Mutating a minibinder against ThiS

The target is the thiamine biosynthesis protein ThiS from Planctomycetaceae.

Target sequence: MPRVCFTPNLQKLIEIHEYSVQGETVAAALDEVFARQPELRSYILDDQKRLRRHINIFLDGELARGTEPLKTPVGMDTEIYVMQALSGG

Starting binder: LPPAVYVENIPGYRMQVEPVRAEGNRRRYLVAIFDRESGAVVKSSVLDLENVREMNLEEQAEAMQRNLRKLGFDVEVGVEGDALHVKLLRVVQ

Predicted starting complex, target first:
Amino acid sequence: MPRVCFTPNLQKLIEIHEYSVQGETVAAALDEVFARQPELRSYILDDQKRLRRHINIFLDGELARGTEPLKTPVGMDTEIYVMQALSGG
Amino acid sequence: LPPAVYVENIPGYRMQVEPVRAEGNRRRYLVAIFDRESGAVVKSSVLDLENVREMNLEEQAEAMQRNLRKLGFDVEVGVEGDALHVKLLRVVQ
């Protein structure tokens, strides 16, 4: 199962720092996390359901690039890391 | 709790070393270098430290330095107080 892990600045908002999910894309994986922890959505997504400017998604350590990182497919063993850039807010 | 990691950066870049998982004797970090002006990620990798429960802080610093260098990060890693101190020396494309 793919996993979603958050870096420490985001971890202080939640008790669980790692989620096993079923989604086939980054977006679907995050929606499962938001169903469990709705308060995270506004820190990760803007009002148009796009990633906020200072949030980066990494798939097995490689940045999910492009105009639509949320549509990136994820495999059964993919590790999805959600990192908040510390400066440049 | 894993030890704090402080990063000493160089002009134009910011490095982040963030713990993302801990599994018994293994601790996993996400490592990224950002261009400070644009905010873009220049380089990233996953770093695993093994045997962390069996290492003192100096040993953890030495292991982190070795592993970061293997991953292509030009760094020195030491101990400052109760924390790991990562000094970014330069950014190699």

All structures and effects described here come from computation, and none has been measured in an experiment.

What does R21Y+A32S+F34M do to the starting binder?

Prediction: Computed binding drops sharply, and no reliable complex emerges. Originally, binder R21 forms salt bridges with target E18 and E79, A32 touches target F58, and F34 covers target M83 and A85. Losing both charge pairing and nonpolar fit may explain the drop. The starting binder remains the incumbent, the best design so far, on which each new design is built.

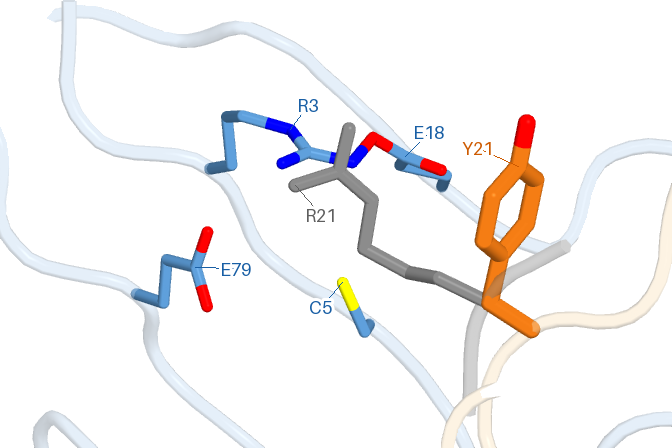
R21Y near target R3, C5, E18 and E79, with the old side chain gray, the new one orange and target residues blue. Here and below, any dashes link polar atoms that lie close in one sampled model; the text follows the consensus of the predictions, so the two can differ.

How does E18Q+V20F+A32T fare?

Prediction: It is predicted to be very damaging, leaving the binder's placement uncertain. On the incumbent's second strand, E18 lies against target T7, P8 and M83, and V20 meets target Y81. Phenylalanine may crowd that tyrosine, while threonine would bring a hydroxyl beside target F58.

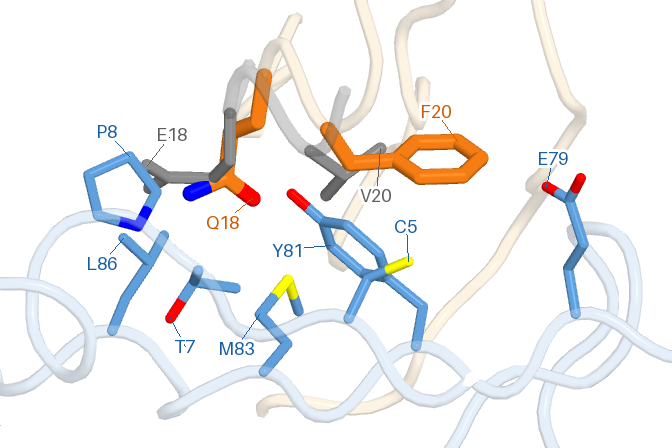
E18Q and V20F with target T7, P8, Y81 and M83.

What follows from R21K+R28F+V46Y?

Prediction: The modelled interface deteriorates. Binder K21 keeps the salt bridge to target E79 but loses the one to target E18. On the third strand, F28 gives up arginine's bonds to target E79 and Y81. Binder Y46 gains a hydrogen bond to that tyrosine and contact with target G61, apparently too little compensation.

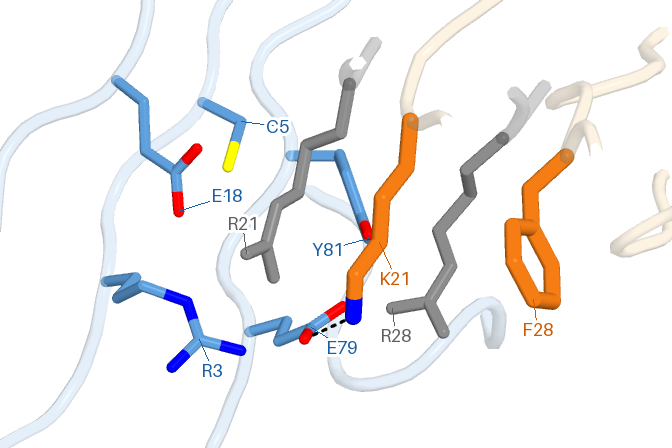
R21K and R28F with target E18, E79 and Y81.

What is the effect of R14S+P19Y+A32M?

Prediction: Computed binding goes down. Binder M32 reaches both F58 and M83 of the target, but Y19 only grazes target P8, where proline had rested, and binder Q16 loses its hydrogen bond to the target Q84 backbone. Position 14 makes little contact either way. The larger side chains may shift the second strand.

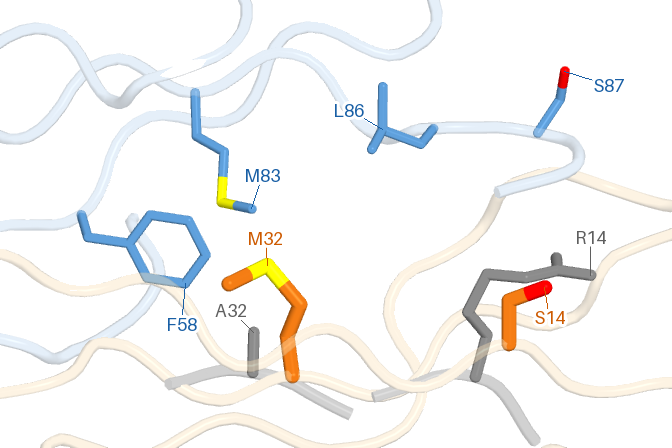
R14S and A32M with target F58, M83, L86 and S87.

How does the binder respond to R21K+F34D+S44A?

Prediction: This design is predicted to weaken binding greatly, and its bound structure is unresolved. Aspartate would put a charge against nonpolar target M83 and A85. Alanine lacks the hydroxyl with which S44, on the fourth strand, can bond to the target G61 backbone. Either could add to a cost from K21.

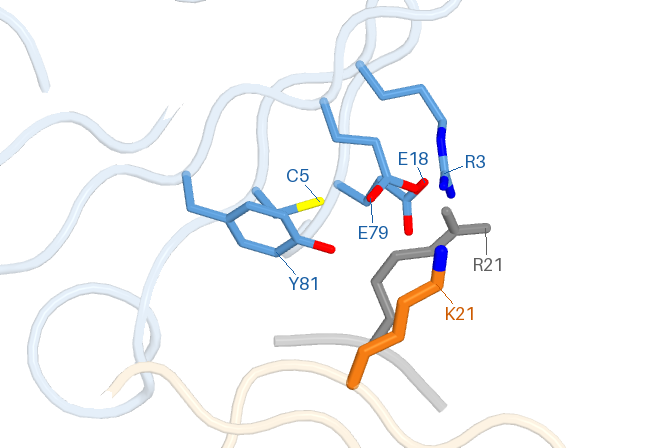
R21K with target R3, E18 and E79.

What happens with E18Y+P19L+A32L?

Prediction: The modelled interface deteriorates severely, with no dependable arrangement of the chains. All three mutations add bulk where the incumbent already meets target T7, P8, F58 and M83, so crowding is a plausible cause.

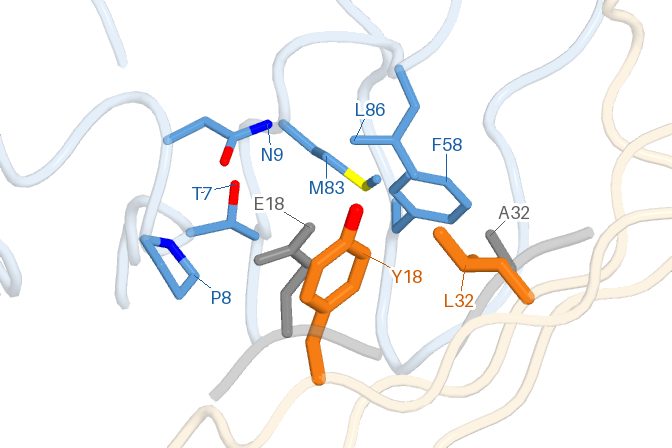
E18Y and A32L with target T7, P8, F58 and M83.

How does P19W+A32K+S45L compare with the incumbent?

Prediction: Computed binding falls steeply, and the binder cannot be placed reliably. Lysine would bring a long, charged side chain beside target F58, and tryptophan a large ring beside target P8. Binder S45 only skims target G61, making it a less obvious suspect.

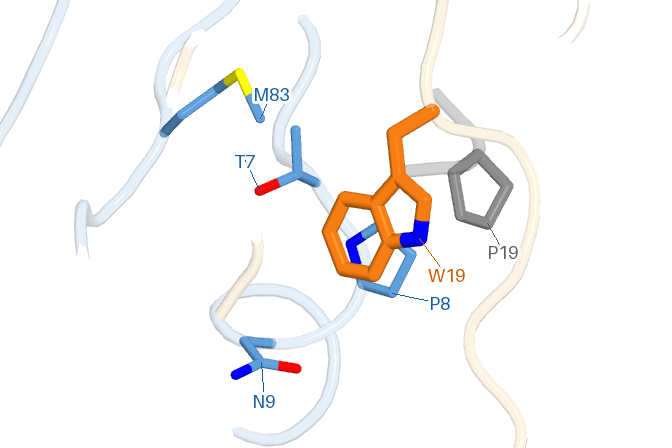
P19W with target T7, P8 and N9.

What does Y6K+E18D+R27L do?

Prediction: It is predicted to strengthen binding and becomes the incumbent, carrying all three mutations forward. Binder D18 keeps the charge and the contacts with target T7, P8 and M83, while positions 6 and 27 make no lasting contact before or after. The binder P19 backbone gains a hydrogen bond to target Q11, though binder E23 loses its salt bridge to target R3. The shorter acid may let the strand settle closer, but its contribution is not isolated.

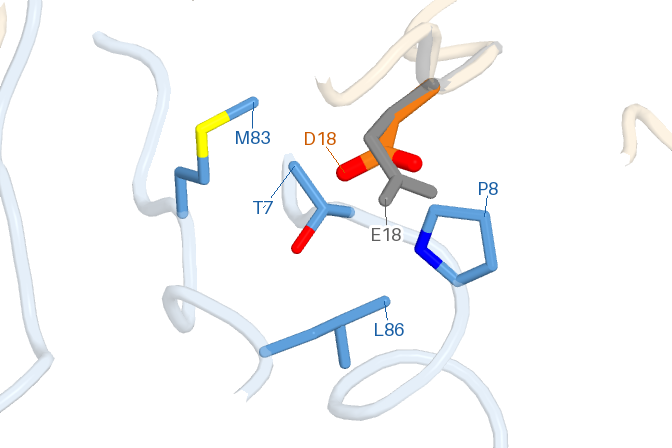
E18D with target T7, P8 and M83.

What comes of adding V20I+L30F+R36P?

Prediction: The modelled interface deteriorates markedly. Binder F30 retains leucine's contacts with target F58, Y81 and M83 and adds G61, but I20 loses target T7. Binder D18 also shifts from target T7 and M83 toward Y81, suggesting that extra bulk displaces the sheet. Loop position 36 stays peripheral.

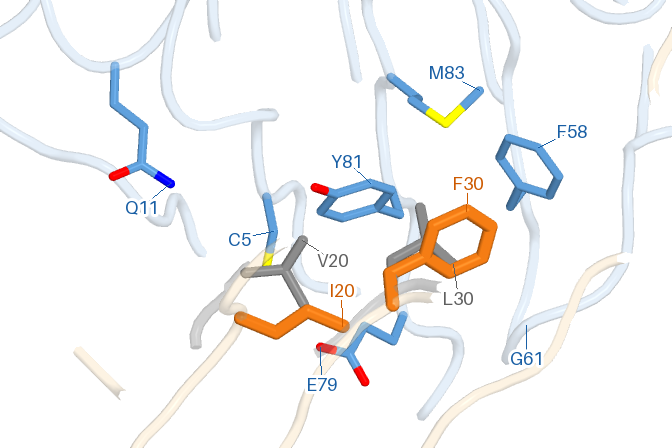
L30F and V20I with target F58, G61, Y81 and M83.

What if three arginines are replaced through R14M+R21Q+R28N?

Prediction: Computed binding goes far down. Neutral Q21 and N28 lose the salt bridges to target E18 and E79, and M14 loses hydrogen bonds to the backbone of target L86 and G88. The acidic patch probably needs a positive partner.

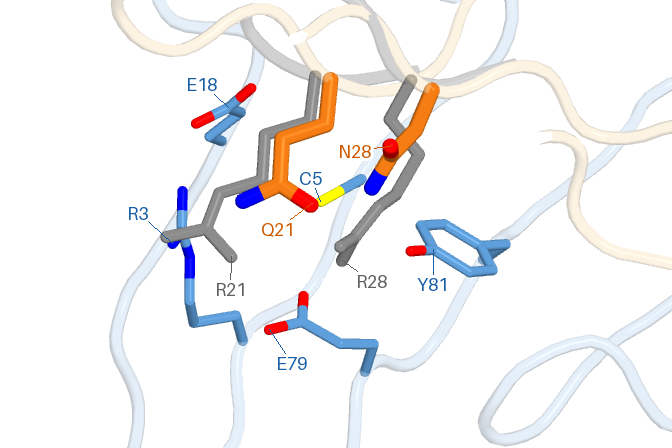
R21Q and R28N with target E18, E79 and Y81.

How does Q16M+V20Y+L30W fare?

Prediction: It is predicted to be highly damaging and yields no trustworthy complex. Methionine's side chain cannot reproduce the hydrogen bonds from binder Q16 to the backbone of target Q84 and L86. The two new rings may also compete for space around target Y81.

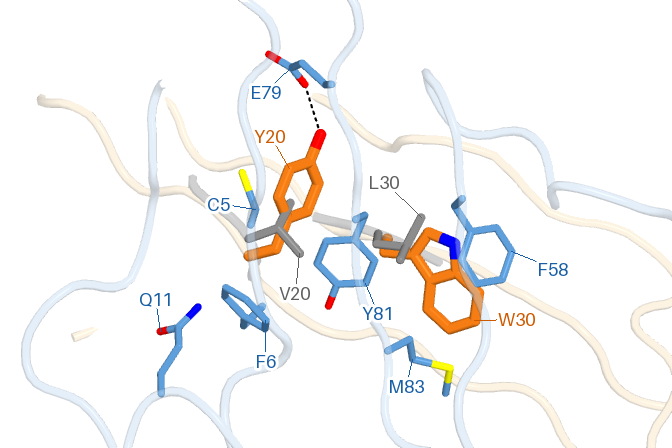
L30W and V20Y with target F58, Y81 and M83.

What is the effect of D18T+V41L+S45N?

Prediction: Predicted binding is much reduced. Binder T18 loses target M83, and loop residue L41 keeps target L63 but loses F58. Position 45 remains marginal, and the hydrogen bond to target Q11 disappears. Thinner coverage of the nonpolar patch may be responsible.

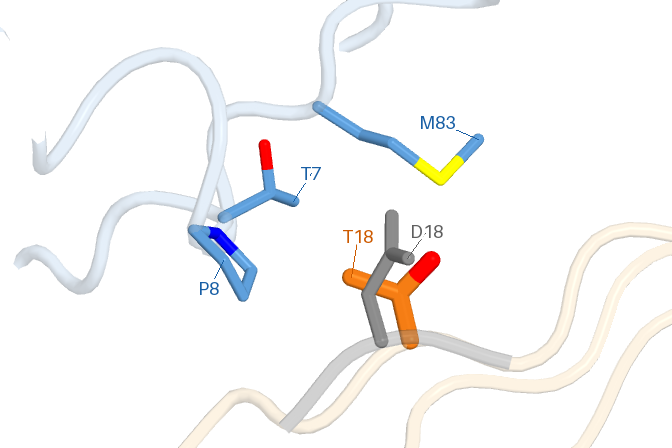
D18T with target T7, P8 and M83.

What happens with D18E+P19L+V46I?

Prediction: Computed binding declines. Binder E18 meets the same target residues as aspartate, and I46 adds contact with target G61. However, L19 draws away from target P8 and loses the backbone hydrogen bond to Q11. That bond was also absent with the original glutamate, which hints that aspartate helps position the strand.

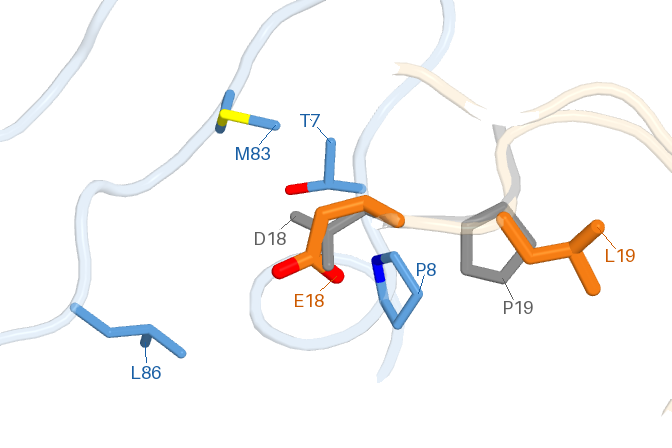
D18E and P19L with target T7, P8 and M83.

What follows from P19V+R21Q+L30W?

Prediction: The design is predicted to weaken binding severely, with no credible bound structure. Glutamine removes the charge facing target E18 and E79, valine replaces the proline beside target P8, and tryptophan may overfill leucine's place among target F58, Y81 and M83.

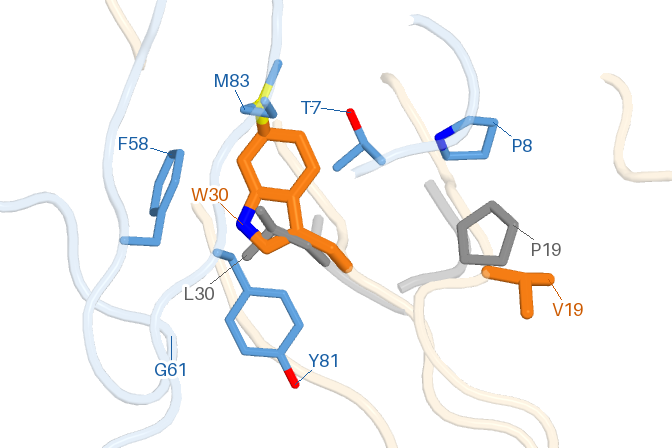
L30W and P19V with target P8, F58, Y81 and M83.

How does R14S+P19M+G78S compare with the incumbent?

Prediction: The modelled interface improves, and all three mutations pass into the new incumbent. The contacts do not explain why. Binder S14 gives up hydrogen bonds to target L86 and G88, M19 keeps the backbone bond to target Q11 but leaves P8, and position 78 has no steady contact. Binder R28 even loses its salt bridge to target E79. R14S also appeared in a losing design, so a group's outcome says little about each member.

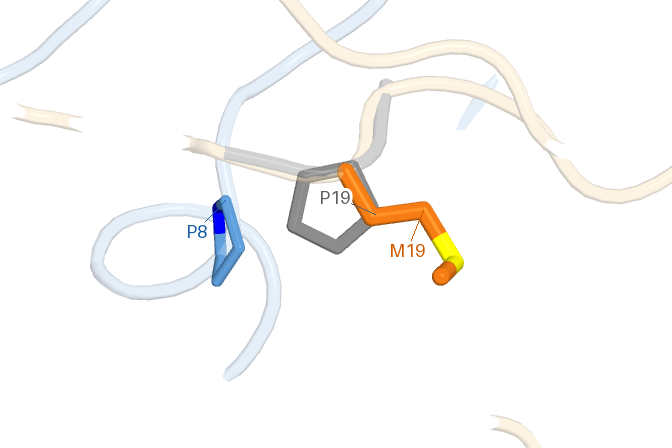
P19M with target P8.

What does Q16L+V20I+R36F do?

Prediction: Computed binding drops sharply. Binder L16 loses glutamine's hydrogen bonds to the backbone of target Q84 and L86, and binder D18 and L30 both lose target M83. I20 still meets target Y81. New backbone bonds from F36 to target S87 and G88 seem unable to replace the glutamine anchor.

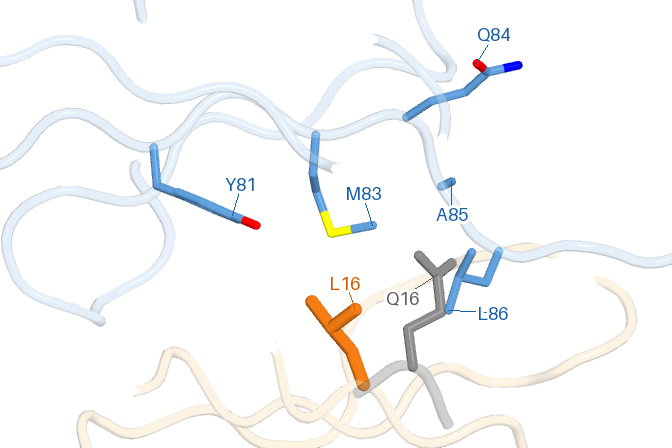
Q16L with target M83, Q84, A85 and L86.

How does the binder respond to V20I+R21M+R28H?

Prediction: Predicted binding is greatly reduced. Binder I20 stays against target Y81, but M21 cannot form salt bridges with target E18 and E79, and H28 loses the hydrogen bond to target Y81. Arginine's charge and reach again appear to matter, although V20I may share the cost.

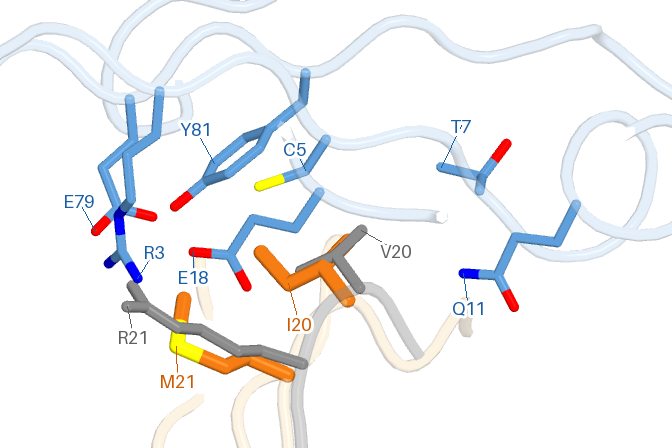
R21M and V20I with target E18, E79 and Y81.

What comes of E23Y+F34E+R36Q?

Prediction: It is predicted to be very damaging. Binder E34 gains hydrogen bonds to target L86 and S87, yet both it and binder D18 lose contact with target M83. Positions 23 and 36 had little contact to lose. Polar bonds to the target's tail seem a poor exchange for a ring covering methionine.

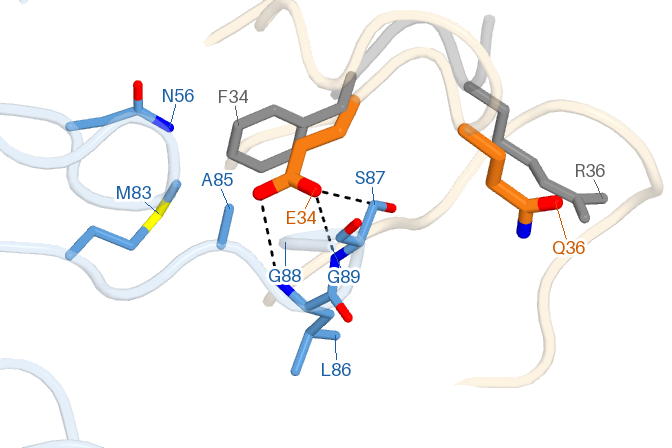
F34E and R36Q with target M83, A85, L86 and S87.

The best design overall is the starting binder with Y6K+R14S+E18D+P19M+R27L+G78S. Its predicted binding is much improved over the start, and its interface is modelled with confidence.

Final sequence: LPPAVKVENIPGYSMQVDMVRAEGNRLRYLVAIFDRESGAVVKSSVLDLENVREMNLEEQAEAMQRNLRKLGFDVEVSVEGDALHVKLLRVVQ

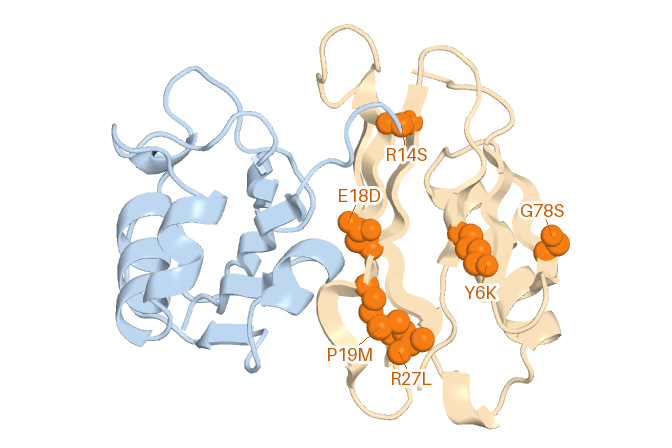
The final complex, with the target pale blue, the binder pale orange and side chains that differ from the start as orange spheres.

The predictions favor a binder sheet that covers target F58, Y81 and M83 with modest nonpolar side chains at V20, L30 and A32, flanked by aromatic F34 and the loop residue V41. Polar anchors surround this patch: binder Q16 bonds to the backbone of target Q84 and L86, S44 to that of target G61, R21 pairs with target E18 and E79, and R28 reaches target Y81 or E79. The best designs also have aspartate at binder position 18 and a backbone bond from position 19 to target Q11.

The predictions disfavor enlarging binder positions 20, 30 and 32, putting charge at 32 or 34, and replacing Q16, R21 or R28. Because mutations were always tested in groups, these preferences are inferences from recurring patterns.